Mutations in a helical minibinder against a bacterial superoxide dismutase

A lysine stood out at the chosen site on this bacterial superoxide dismutase. It sat on a helix, with a glutamate next to it and a run of nonpolar side chains nearby, so that charged and oily surfaces lay side by side. Nothing here was measured: the structures and the effects on binding all came from prediction.

The target sequence was: MKKPAFLSILWVIAATGTLWAAMPRADAHCQIPCGIYDDPVRFTQLEEHIATIEKSMKQIIDLADEAEHANQLVRWVMNKEDHAGQFADIVTAYFLQQRIKPAAKDDDMYNDYIEHVTLCHKMLVTVMKAKQTTDLAHCETLRALVAEFRETYFHEH

The starting 69-residue minibinder was: GDDDDDDDADEAAEDRQFIAQLNQFLEKVLQKMRRNGGDDGESREQAEQSVKQMVEQRRRRRRARRRSS

Predicted structure:
Amino acid sequence: MKKPAFLSILWVIAATGTLWAAMPRADAHCQIPCGIYDDPVRFTQLEEHIATIEKSMKQIIDLADEAEHANQLVRWVMNKEDHAGQFADIVTAYFLQQRIKPAAKDDDMYNDYIEHVTLCHKMLVTVMKAKQTTDLAHCETLRALVAEFRETYFHEH
Amino acid sequence: GDDDDDDDADEAAEDRQFIAQLNQFLEKVLQKMRRNGGDDGESREQAEQSVKQMVEQRRRRRRARRRSS
């Protein structure tokens, strides 16, 4: 029933730790010099963050019924928050601040600029909802938004 | 059209509300930890104890509902 749950908890934590060890580490971000853009890497990172958010949601849902999983619940919620924050940082600091250039209304690029800003805003709102809930539909919406942003972004660039 | 078991629908709604409350609580803990420059072991331990209490209170409520069915 319960109890030797300590070994079971350690096994689940070890599996979780293995997944976290596979996640991008902070020092990996320093491998890309400032002023050199690598757009495909950023889209890959966005997709990986969504997958980690989704896995965290599934674990939170599975573990919420038992007090003996409280430590794992805390870890999965914090992992989801962390990866949602990293997703948002890429959208704001890389795309909105550095890659999406403002365009005036008479510029040929105006509609693309508005579309890109709109998609980025939708991604930020959706990832905020993913931080606040375990509704898996937000991960589906994020995937669709990232795919649409990738398509429109690389068509223009 | 199916109105047989309001208890299951109520439990699902309670589960979603519980998870939302837990996410909100831990989001605040994480914001405090970032403000302090990283992982604060004391804040994490306090959060884990609070989550244990929240889960136990939810389990008590679920047991009480099953007994009254």

The binder presented two helices. On the first, N23 hydrogen-bonded to that lysine, the target's K80, while I19 and L26 covered mostly nonpolar surface. On the second, E48, V51 and V55 lay along the target between D65 and V74. Each candidate carried a mutation in the binder and was compared with the template, the best design up to that point.

(1) Carrying E48->I, the binder was predicted to attach with equal firmness. On its second helix, glutamate had rested against the target's N71 and V74. Isoleucine kept these neighbors and added A70, while the binder's E56 and R59 lost touch with the target. The negative charge was apparently dispensable, but with no net gain the template stayed.

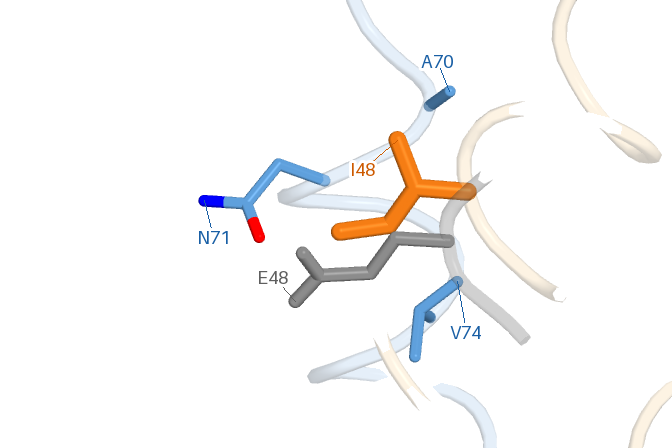
E48->I beside the target's A70, N71 and V74, with the old side chain gray, the new one orange and target residues blue. Only one of the repeated predictions is pictured each time, with dashes for its possible hydrogen bonds; the description keeps to bonds found in a majority of the models.

(2) The N23->S variant was expected to be less able to bind. Asparagine had hydrogen-bonded to the target's K80 and leaned on Q132, whereas the serine candidate could not be placed reliably. Serine is polar but shorter, and may have lacked the reach for that bond. The asparagine remained.

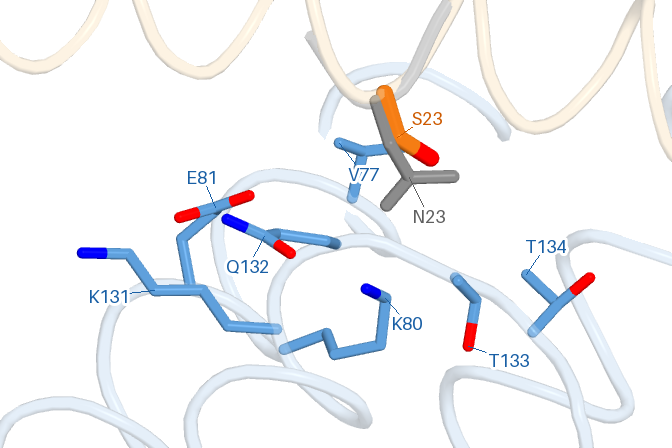
N23->S with the target's K80, Q132 and their neighbors.

(3) Versus the template, A47->M probably gave the weaker binder. This alanine on the second helix had only grazed the target's V74, and with methionine the docking became uncertain. A light contact need not mean spare room, and the long side chain may have been too bulky. It was discarded.

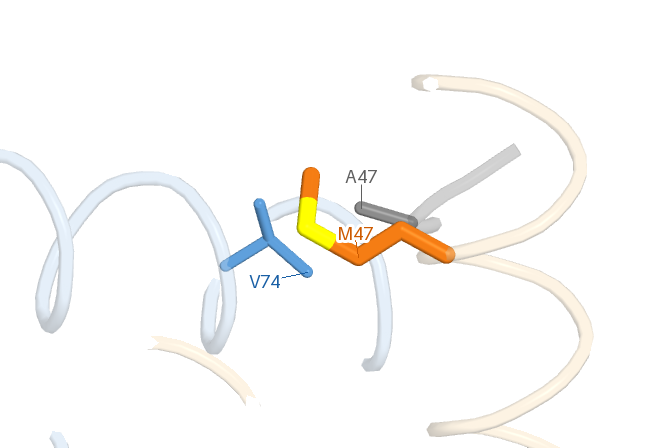
A47->M next to the target's V74.

(4) The V55->A variant was computed to be a far weaker binder than the template. Valine had nestled against the target's D65, E66 and A67, where a loop meets a helix. Alanine yielded no dependable arrangement. Removing valine's branches plausibly took away close packing, which even acidic residues can offer through their backbone and carbon atoms. Valine was retained.

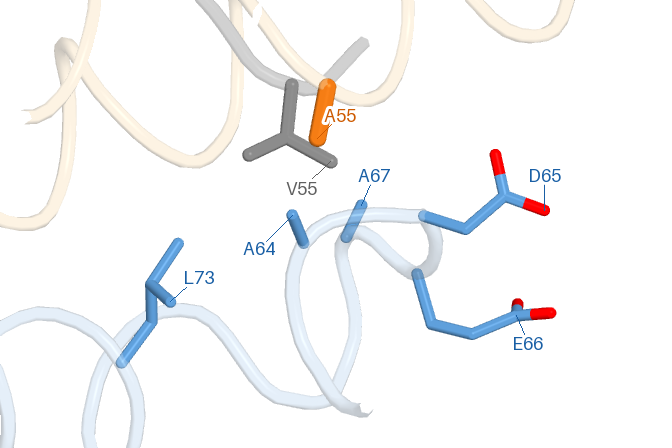
V55->A facing the target's D65, E66 and A67.

(5) It seemed from the prediction that L26->Y bound less strongly than the template. Leucine, on the first helix, had covered the target's V74 and V77, but the position of the tyrosine candidate was unresolved. A rigid ring with a hydroxyl may have fitted poorly against these valines. The mutation was dropped.

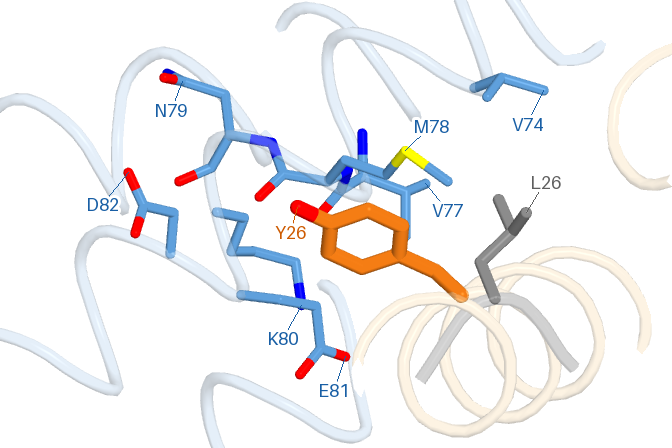
L26->Y, laid onto the earlier design's pose, near the target's V74, V77 and M78.

(6) With L22->P, the binder was predicted to attach less firmly, and the template stood. Leucine had merely brushed the target's L73, and no trustworthy complex emerged for proline. Because proline lacks the backbone NH that a helix uses for hydrogen bonding, distortion of the first helix seemed a likelier cause than loss of that faint contact.

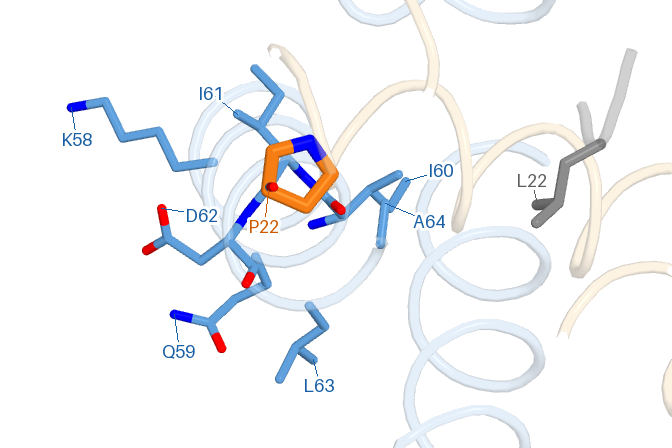
L22->P, laid onto the earlier design's pose, with the target's K58 through A64.

(7) The I19->V variant was expected to be just as able to bind. Isoleucine had touched the target's I61, A64 and T134; valine, one carbon smaller, gave up A64. Elsewhere the binder's N23 gained T134 and its R59 left D65. A smaller branched residue appeared sufficient, though it did not displace the template.

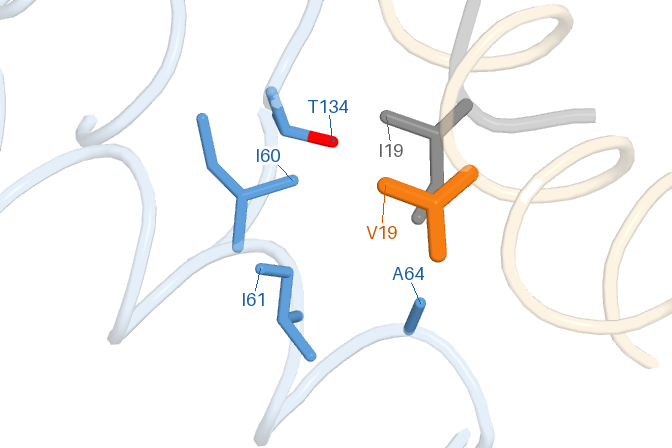
I19->V among the target's I60, I61, A64 and T134.

(8) Compared with the template, R59->L was probably an equally good binder. Arginine, on the second helix, had lain against the target's D65 without forming a salt bridge, and leucine lay there too. The positive charge therefore seemed to add little in this template, which was left unchanged.

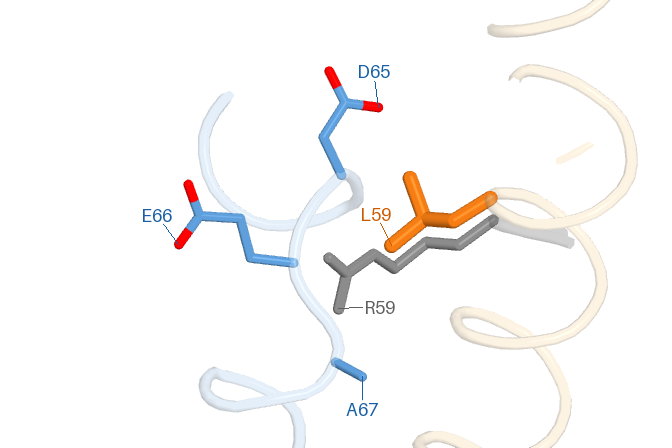
R59->L alongside the target's D65, E66 and A67.

(9) The L26->A variant was modelled as a weaker binder than the template. Where leucine had spanned the target's V74 and V77, the alanine candidate found no well-defined placement. In this sequence the interface may have depended on leucine's nonpolar surface, so the mutation was not adopted.

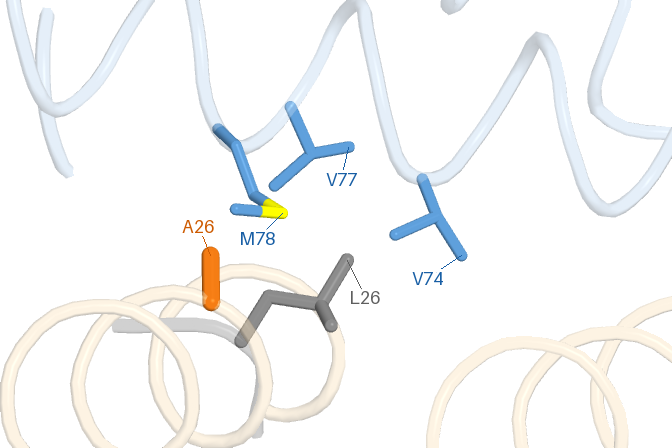
L26->A opposite the target's V74, V77 and M78.

(10) E48->Q appeared, by prediction, to bind less strongly than the template and was set aside. Glutamate had met the target's N71 and V74, while the glutamine complex was too uncertain to interpret. Since isoleucine had been tolerated, loss of charge alone could not account for this, and the contacts offered no explanation.

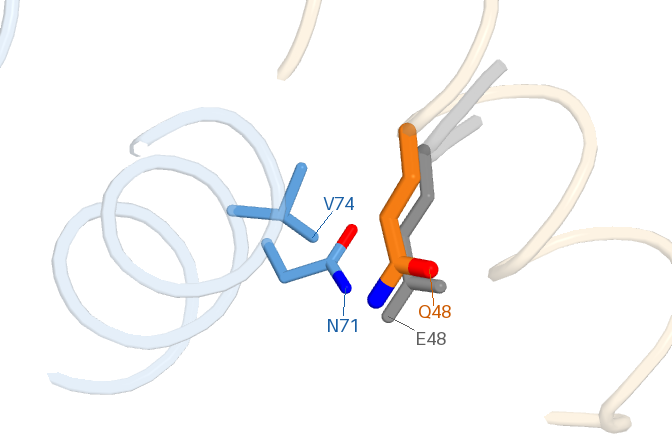
E48->Q by the target's N71 and V74.

(11) Carrying E27->R, the binder was predicted to attach far more firmly. Glutamate on the first helix had sat close to the target's E81, negative against negative. Arginine formed a salt bridge with E81, lay along K131 and Q132, and hydrogen-bonded to the backbone of K131. Exchanging repulsion for attraction presumably outweighed both the nearby positive charge of K131 and the loss of the binder's R59 contact with D65. This candidate became the template.

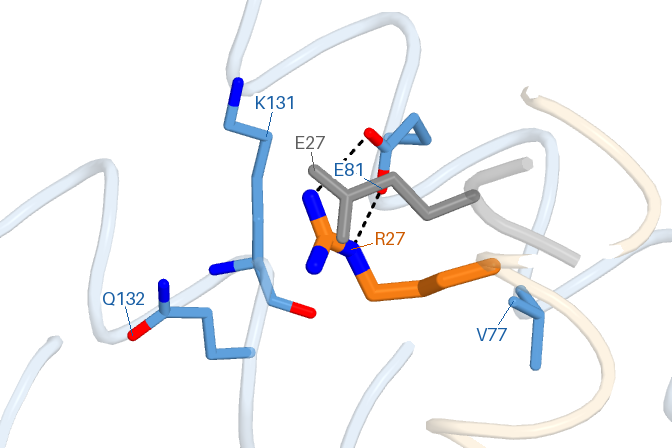
E27->R with the target's V77, E81, K131 and Q132.

(12) Introduced alongside R27, N23->S was expected to leave the binder far less able to bind. In this template asparagine hydrogen-bonded to the target's K80 and to the backbone of K131 and Q132, and also touched T134. Serine made none of those bonds and only skimmed I60, V77 and T134. The amide, both a donor and an acceptor, seemed to tie together separate stretches of the target, and it was kept.

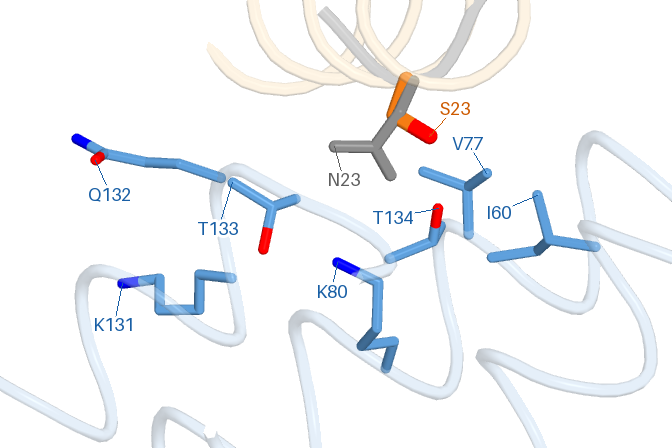
N23->S amid the target's K80, K131, Q132 and T134.

(13) Against the template, E56->M was probably an equally good binder. Glutamate on the second helix had made only glancing contact with the target's A67, and methionine did the same. Neither charge nor nonpolar character seemed to matter at so peripheral a position. The template stayed.

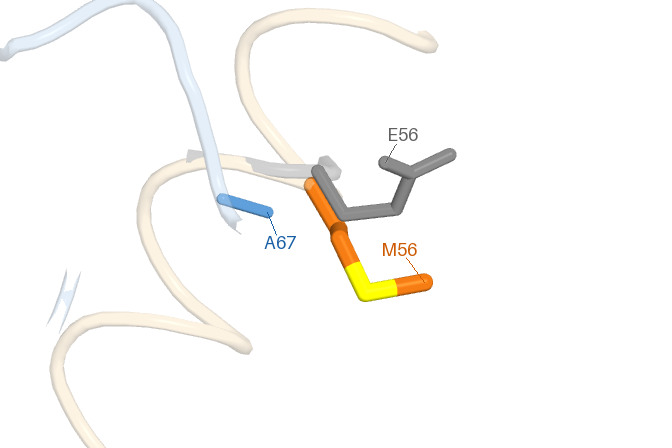
E56->M near the target's A67.

(14) The L30->Y variant was computed to be a stronger binder than the template. Leucine on the first helix had touched the target's V77, M78 and E81; tyrosine kept M78 and E81. The binder's V29 and M33 now reached M78 as R44 left it, and L22 took over from F18 at the target's A64. Aromatic rings sit well against methionine, but the gain may equally have come from this wider resettling. Y30 joined R27 in the template.

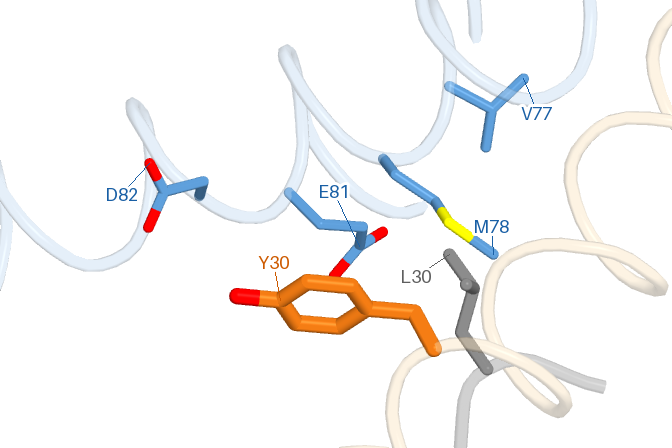
L30->Y against the target's V77, M78, E81 and D82.

(15) In the template bearing E27->R/L30->Y, L26->A seemed from the prediction to bind more strongly. Leucine had covered the target's V74 and V77, and alanine retained only V77. However, the binder's Q24 gained Q132, Q31 hydrogen-bonded to E81, and R44 returned to M78, while V29 and M33 left M78 and Y30 left E81. The same mutation had been unfavorable in candidate 9. With the helix now held at other points, a small side chain perhaps let it settle differently, although neither earlier mutation could be singled out as the cause. A26 was carried forward.

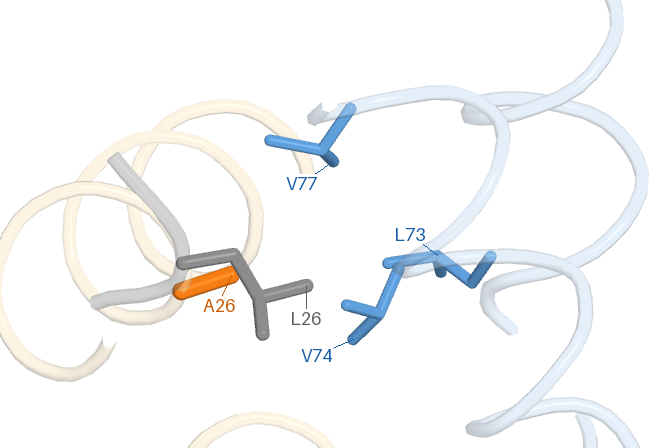
L26->A facing the target's L73, V74 and V77.

(16) With N23->S added to this template, the binder was predicted to attach less firmly. Asparagine's hydrogen bonds to the target's K80 and the K131 and Q132 backbone gave way to faint contacts with I60, V77, K80 and T134. On the second helix, R44 gained V74, K52 gained A70 and V51 lost V74. These shifts apparently did not replace the amide, and N23 stayed.

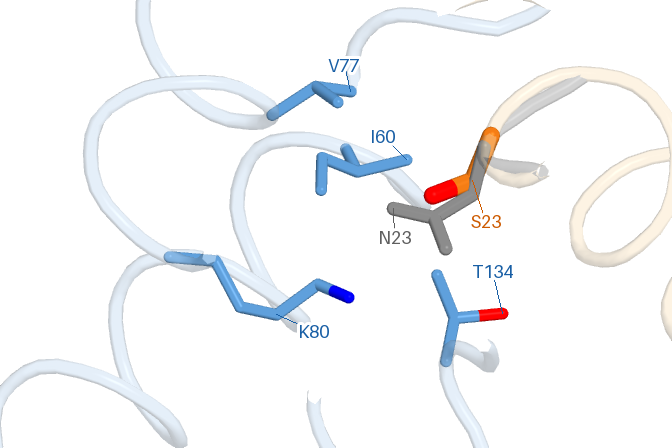
N23->S, with the old binder laid onto the new pose, by the target's I60, V77, K80 and T134.

(17) The I19->T variant was expected to be just as able to bind. Threonine preserved isoleucine's contacts with the target's I61, A64 and T134 and added I60, while the binder's V51 lost V74. Like valine, threonine branches next to the backbone, so that shape may have mattered more than strict nonpolarity. The template kept isoleucine.

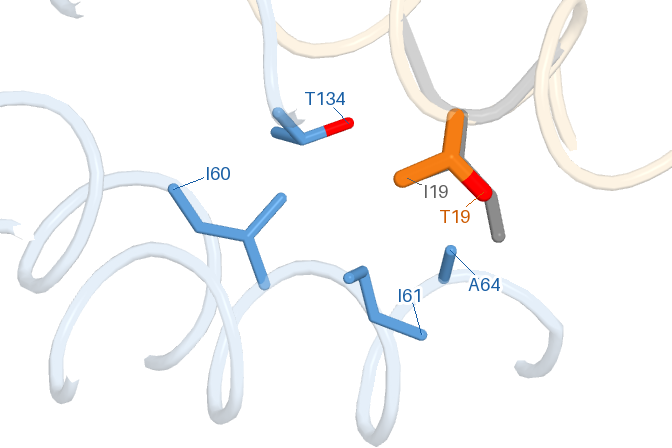
I19->T, with the old binder laid onto the new pose, among the target's I60, I61, A64 and T134.

The best design overall was candidate 15, carrying L26->A/E27->R/L30->Y. It was predicted to bind far better than the starting design, with a confidently modelled interface.

Its sequence was: GDDDDDDDADEAAEDRQFIAQLNQFARKVYQKMRRNGGDDGESREQAEQSVKQMVEQRRRRRRARRRSS

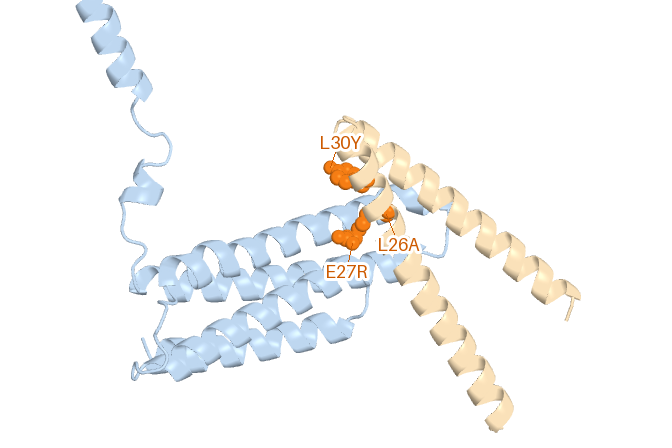
The final complex, with the target pale blue, the binder pale orange and side chains that differ from the start as orange spheres.

For this target, the predictions favored a first helix secured by polar contacts. Binder position 23 called for asparagine, bonding to the target's K80 and the backbone of K131 and Q132; serine fell short in every template tested. Position 27 favored arginine, paired with the target's E81. Tyrosine was preferred to leucine at 30, against M78, and alanine at 26, against V77, but only once R27 and Y30 were present. Position 19 accepted isoleucine, valine or threonine beside I61 and T134.

On the second helix, the predictions favored valine at 55, against the target's E66 and A67, and a small residue at 47, beside V74. V51 also sat in the interface but was never varied, while positions 56 and 59 tolerated nonpolar replacements. They argued against an acid facing the target's E81, proline within the first helix, alanine at 55, methionine at 47 and, in the starting sequence, tyrosine at 26 or glutamine at 48.